Q: The target is a bacterial ATP-binding protein: MQQGESLTLEFKSDAKCLPDCDLIAAVVSLANTNGGSLILGVEGSGEVTGLHRKHQSMQGLSAFIANKTTPPVFVEVIGHQLDDCTIAQIIVQKSRQLISTSEDLLQHRRFVVA

The starting nanobody, numbered sequentially along its chain, is: QVQLVESGGGLVQAGASLRLSCAASGSISDFGFYIMGWYRQAPGKQRELVAAISSSGSSTNYADSVKGRFTISRDRAKNMVYLQMNSLKPEDTAVYYCNFRWIVPRGSESSWGQGTQVTVSS

Predicted starting complex, target first:
Amino acid sequence: MQQGESLTLEFKSDAKCLPDCDLIAAVVSLANTNGGSLILGVEGSGEVTGLHRKHQSMQGLSAFIANKTTPPVFVEVIGHQLDDCTIAQIIVQKSRQLISTSEDLLQHRRFVVA
Amino acid sequence: QVQLVESGGGLVQAGASLRLSCAASGSISDFGFYIMGWYRQAPGKQRELVAAISSSGSSTNYADSVKGRFTISRDRAKNMVYLQMNSLKPEDTAVYYCNFRWIVPRGSESSWGQGTQVTVSS
């Protein structure tokens, strides 16, 4: 059905440096559902707060994600410049295999995502 | 999709003020995050950013050449974006375009207005 099959955009703050576990969990959730993009540096209100300095490397983000997922998830990361700050768009393709960061986290997210 | 209509351009003398308006219509409520802004293009030059504002209004961006003179603002309820242009200079003469930019799963896309002419005479 057309209405049930759309790519997702998820927005996460990085003002206080998004914890690694939350970043990876968001990527895994997208990979295990319909794919989409995770946008770092935008608040839930739509406010632009930008990337934390730890996350300024697009290649660094992609390598980190591949290293922390099983099987590895290879994402494309695009920086969007908004005057004095950057936000990152992490493009996640839907996986044909179930992606895990840990058995407990994956099981918990699978039952809660809806 | 999203349609943009600019208004408020005209011929004015240096030092005067103008207020540009941009009305956005279409499927705007479908976007959780987007950026609206004003670009300008003088004859023979590339289109350049003048001012931009995030969908929430929390983040603005100005070209150095207009800082302190121009103010971008928006009315979310009416899907309007405004550019208040004070202390206009002949160098500000250009066609001003409204822009609506949104992030799609594989990048970003833009809609543009048809432009409104601003001419500043000395």

A: Each effect described here comes from judging a modelled interface, so structures and outcomes alike are computed, not measured.

Q: Is predicted binding to the target diminished in the R101P/S108M mutant?

A: Yes, diminished. Both edits lie in CDR3, but neither the starting design nor the mutant docks convincingly, so contacts cannot explain the loss. The starting design remains the template.

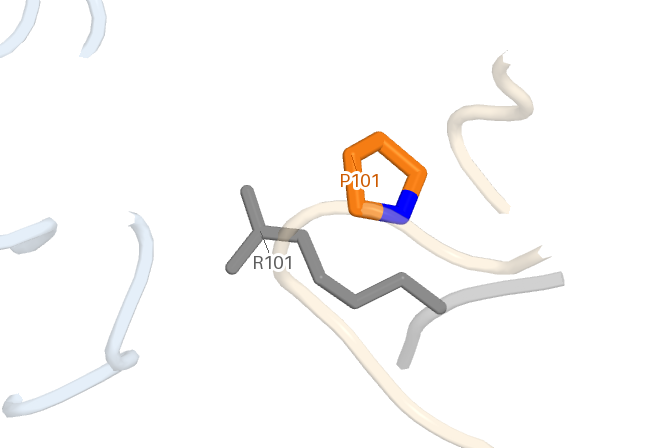
R101P, with the old binder laid onto the new pose and no target residue near enough to draw; close-ups show old side chains gray, new ones orange and target residues blue. In every panel, a dashed line is a polar contact in that particular model; the text goes by what most predictions agree on, which may be fewer bonds.

Q: Assume F33P/S56D were introduced. Is binding predicted to drop?

A: Yes, it is predicted to drop. CDR1 trades an aromatic ring for proline and CDR2 gains a negative charge, but the pose stays too uncertain to say why that hurts.

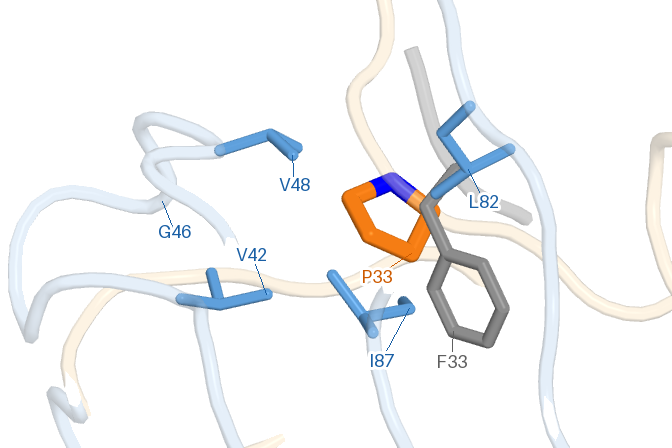
F33P, with the old binder laid onto the new pose, near target Val42, Val48 and Ile87.

Q: Can you tell me whether G107Q damages the interface?

A: Yes, binding likely suffers. A flexible CDR3 glycine acquires a polar side chain, though again there are no reliable contacts to compare.

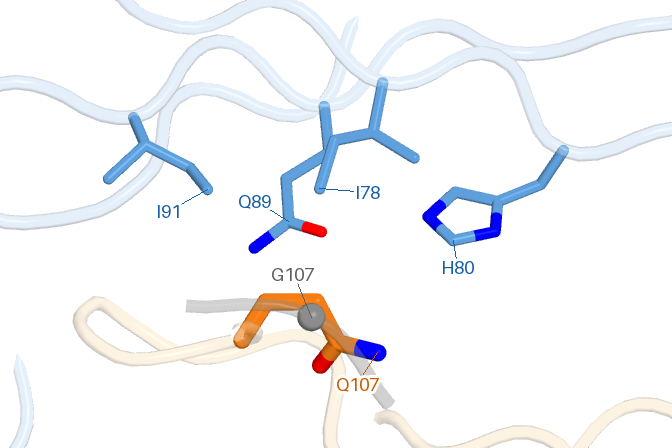
G107Q near target His80, Gln89 and Ile91.

Q: Is modelled binding diminished with G32T/S56K?

A: No, it is enhanced, and a credible pose appears. Binder Thr32 in CDR1 brushes the target's Gly44–Gly46 loop, while Lys56 in CDR2 rests against target Gly46. Lysine may suit a loop that also carries the acidic Glu47, but neither edit is tested alone. This mutant becomes the template.

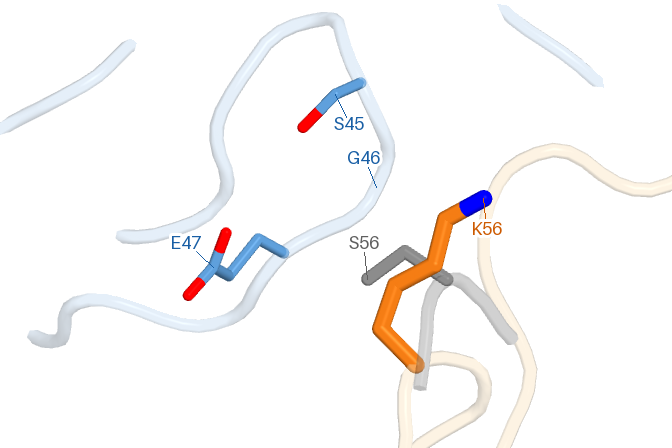
S56K beside target Ser45, Gly46 and Glu47.

Q: Suppose T60V/N61Y were introduced. Is binding predicted to drop?

A: Yes, a drop is predicted. In the template's CDR2, Thr60 forms a backbone-to-backbone hydrogen bond with target Asp83, and Asn61 bonds to the target's Gln81 backbone while leaning on its Leu82. The mutant has no dependable pose. Less polar side chains may fit this spot poorly, though either edit could be responsible.

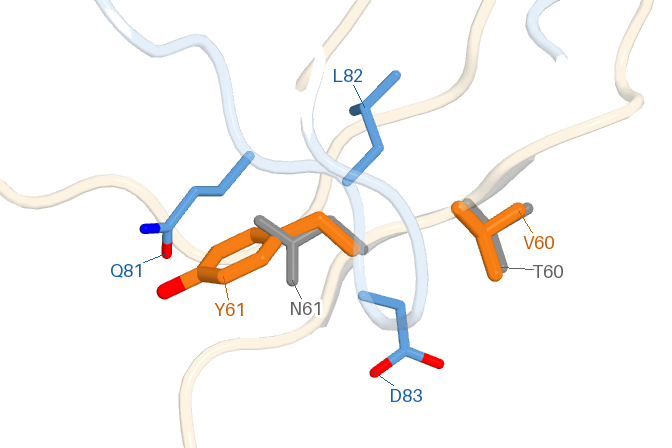
T60V and N61Y near target Gln81, Leu82 and Asp83.

Q: Does S108A damage the interface?

A: Yes, binding likely suffers. Ser108 in CDR3 has no consistent partner, and alanine only grazes target His80. Meanwhile binder Arg101 loses its hydrogen bond to that histidine, which may outweigh the faint new contact.

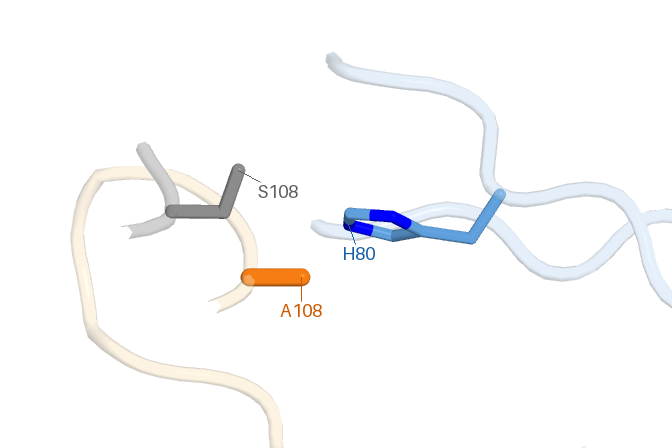
S108A beside target His80.

Q: Is predicted binding diminished in the F31D mutant?

A: Yes, diminished. Phe31 in CDR1 lies against target Gln3, whereas aspartate makes no lasting contact. The short, charged side chain presumably cannot replace the ring's broad surface.

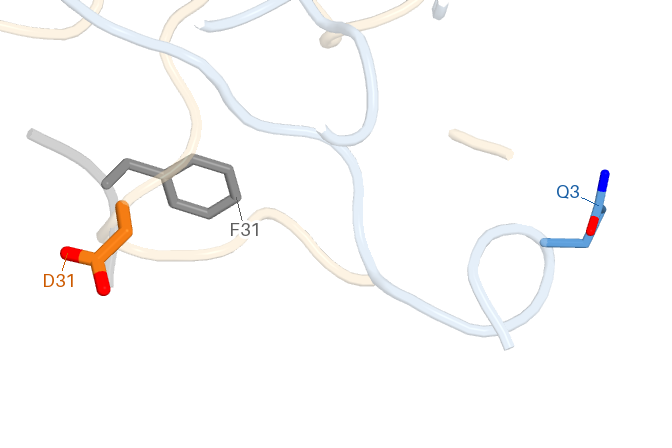
F31D near target Gln3.

Q: Assume N61D were introduced. Would predicted binding drop?

A: Yes, it would. Binder Asp61 touches target Leu82 and Asp83 but gives up asparagine's hydrogen bond to the Gln81 backbone. Placing one carboxylate beside another is probably unfavorable, and a new contact between binder Thr32 and target Phe11 does not make up the loss.

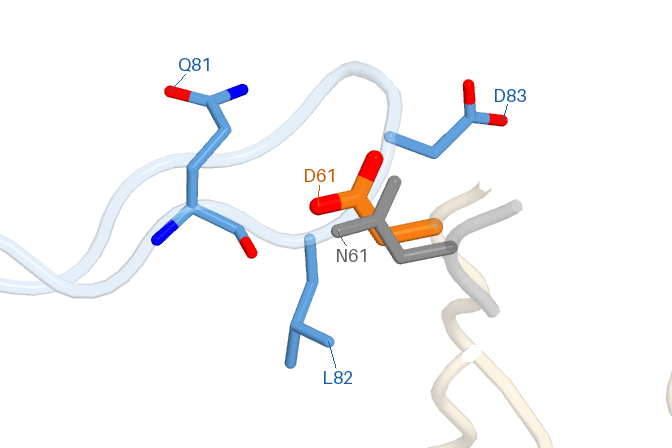
N61D beside target Gln81, Leu82 and Asp83.

Q: Can you tell me whether T32S/S59T harms the interface?

A: Yes, binding likely suffers badly, and the pose becomes unreliable. In the template, Thr32 skims the target's Gly44–Gly46 loop, and Ser59 in CDR2 nestles against target Val48 and Leu82. One edit removes a methyl group and the other adds one, so lost packing or crowding could be the cause.

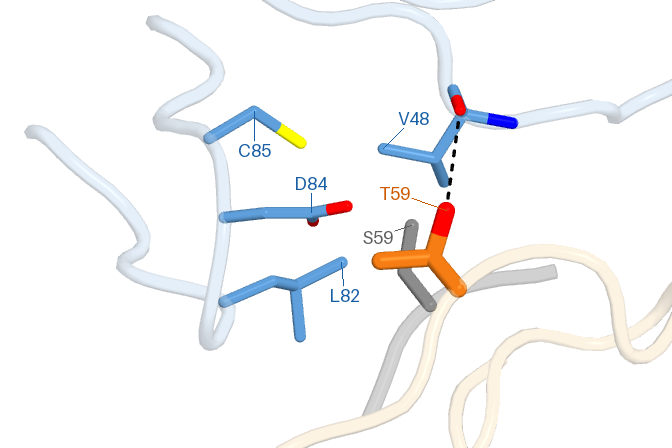
S59T among target Val48, Leu82, Asp84 and Cys85.

Q: Is modelled binding diminished with T60G/G107F?

A: Yes, diminished, with no trustworthy pose left. Both original residues bond through their backbones, binder Thr60 to target Asp83 and binder Gly107 to target Gln89. Glycine might loosen CDR2, or phenylalanine might crowd CDR3.

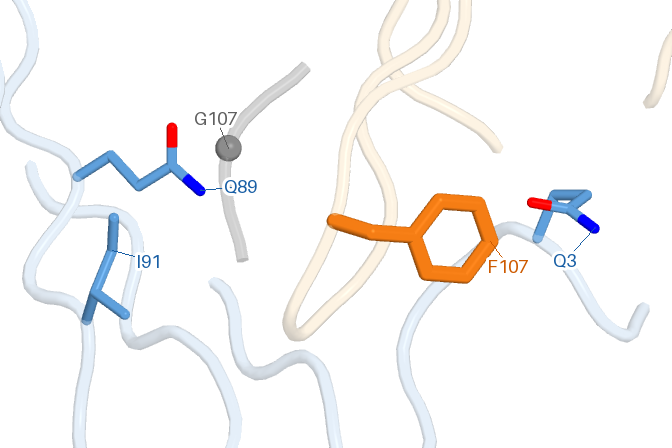
G107F, with the mutant laid onto the earlier design's pose, near target Gln3, Gln89 and Ile91.

Q: Suppose I103S/V104E were introduced. Is binding predicted to drop?

A: Yes, it is predicted to drop sharply. In the template's CDR3, Ile103 sits against target Ile39 and His80, and the Val104 backbone bonds to target Gln89. The mutant no longer docks convincingly, plausibly because two polar replacements strip hydrophobic surface from a loop lying on the target's strands.

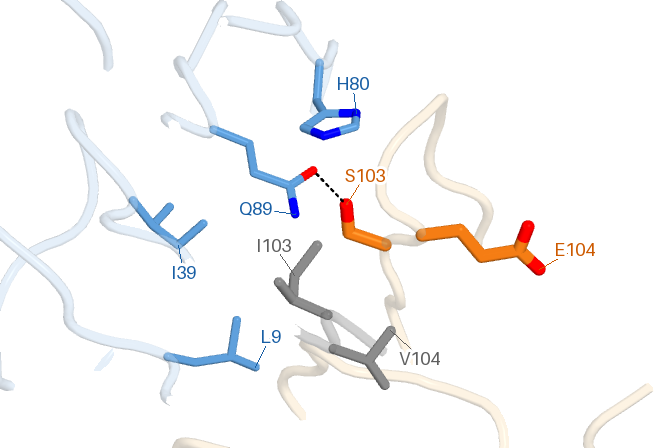
I103S and V104E near target Leu9, Ile39, His80 and Gln89.

Q: Does F33Y/W102I damage the interface?

A: Yes, binding likely suffers severely, and the pose turns uncertain. Phe33 in CDR1 fills a hydrophobic patch formed by target Phe11, Val42, Val48 and Ile87, where tyrosine's hydroxyl could be costly to bury. Trp102 has no regular target contact but might support CDR3, so the blame cannot be assigned.

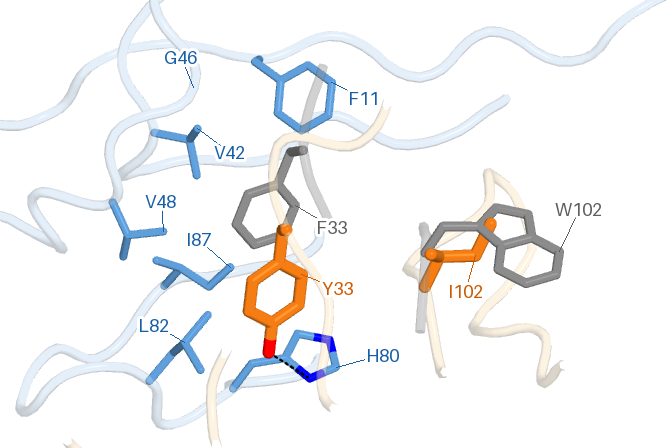
F33Y and W102I with target Phe11, Val42, Val48, His80 and Ile87.

Q: Is predicted binding diminished in the N61K mutant?

A: No, it is enhanced. Like aspartate earlier, binder Lys61 contacts target Leu82 and Asp83 and lacks asparagine's bond to the Gln81 backbone. The opposite outcomes suggest that charge matters, with a positive side chain suiting the acidic Asp83, although no salt bridge from Lys61 appears. N61K joins the template.

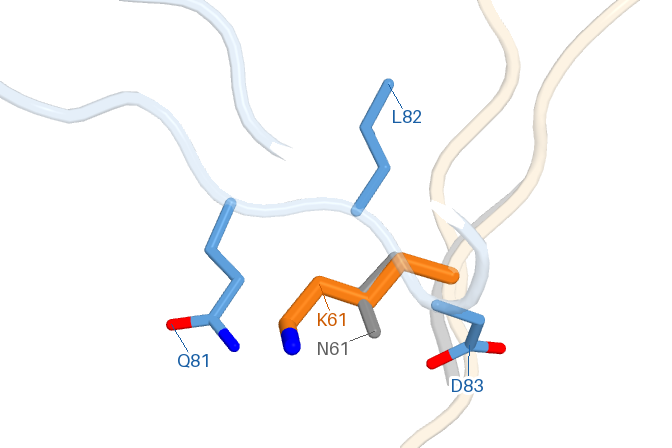
N61K beside target Gln81, Leu82 and Asp83.

Q: Assume S59Y/I103T were introduced. Is binding predicted to drop?

A: Yes, a large drop is predicted, and no reliable pose remains. In this template, Ser59 touches target Val48, while Ile103 meets target Ile39, His80 and Gln89. Tyrosine may be too bulky and threonine too small and polar. That fits the earlier losses involving these positions, though neither is ever changed alone.

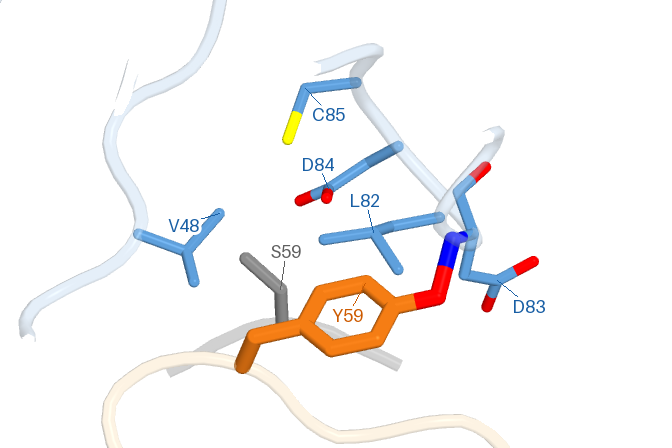
S59Y near target Val48, Leu82, Asp83, Asp84 and Cys85.

Q: Can you tell me whether R101W/S108A damages the interface?

A: No, it likely benefits binding. By now binder Arg101 has no stable target contact, whereas tryptophan settles against target His80, which binder Ile103 stops touching. Position 108 stays unengaged. Ring-to-ring packing is a plausible reason for the gain, especially as S108A alone hurts an earlier template, but R101W is not isolated. Both edits enter the template.

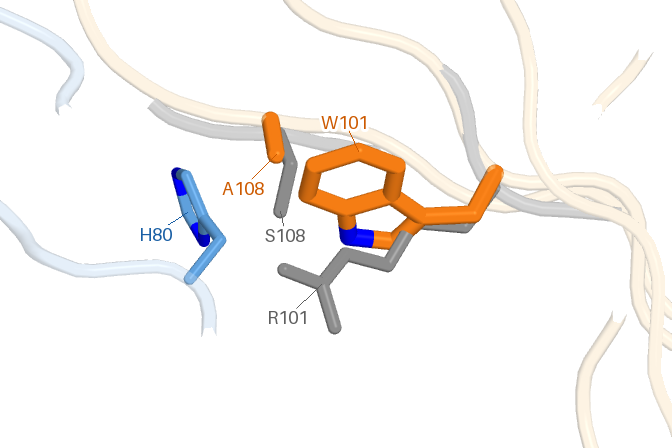
R101W and S108A with target His80.

Q: Is modelled binding diminished with R106Q?

A: No, it is enhanced. Arg106 in CDR3 only glances off target Ser37, Gln89 and Ile91–Gln93. Glutamine forms a hydrogen bond with target Gln93, and binder Pro105 gains a backbone-to-backbone bond with target Ser37. The shorter, neutral side chain seems to let the loop seat more closely, and the edit is kept.

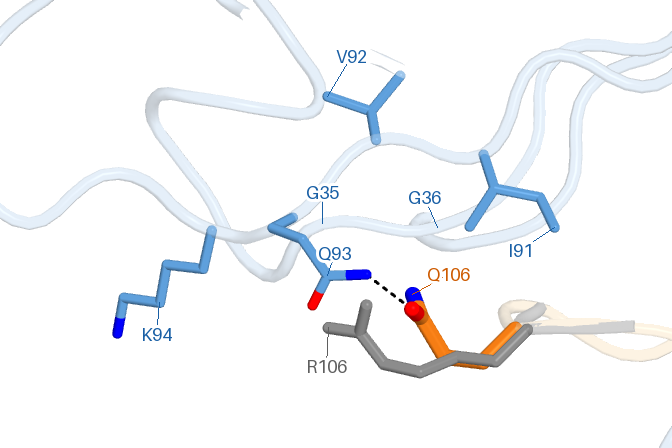
R106Q near target Gly35, Gly36, Ile91, Val92, Gln93 and Lys94.

Q: Which design is best overall?

A: The one carrying G32T/S56K/N61K/R101W/R106Q/S108A. It has a confidently modelled interface and is predicted to bind far better than the start. Its sequence is: QVQLVESGGGLVQAGASLRLSCAASGSISDFTFYIMGWYRQAPGKQRELVAAISSKGSSTKYADSVKGRFTISRDRAKNMVYLQMNSLKPEDTAVYYCNFWWIVPQGAESSWGQGTQVTVSS

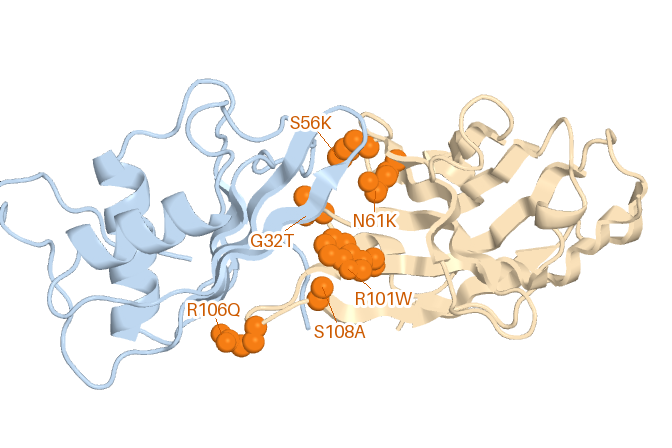
The final complex, with the target pale blue, the binder pale orange and side chains that differ from the start as orange spheres.

Q: What does this target want from a binder?

A: In CDR1, the predictions favor aromatic packing, with Phe31 against target Gln3 and Phe33 in the hydrophobic patch around target Phe11, Val42, Val48 and Ile87. Between them, Thr32 meets target Ser45.

In CDR2, they favor lysines near the target's acids, Lys56 by Glu47 and Lys61 by Asp83. In the final model, binder Lys61 also bonds to the target's Gln81 backbone. Target Asp83 is further held by the backbones of binder Thr60 and Tyr62 and by a salt bridge from framework Lys67. Small binder residues, Ser58 and Ser59, lie against target Val48.

In CDR3, they favor aromatic Trp101 on target His80, hydrophobic Ile103 on target Ile39 and a neutral amide, Gln106, bonding to target Gln93. The loop's backbone also anchors it, with Val104 and Gly107 bonding to target Gln89 and Pro105 to target Ser37.

They disfavor aspartate at binder positions 31 and 61 and glutamine at 107. Paired edits also argue, less directly, against enlarging Ser59, making Phe33 or Ile103 more polar, replacing Thr60 or putting a bulky ring at 107.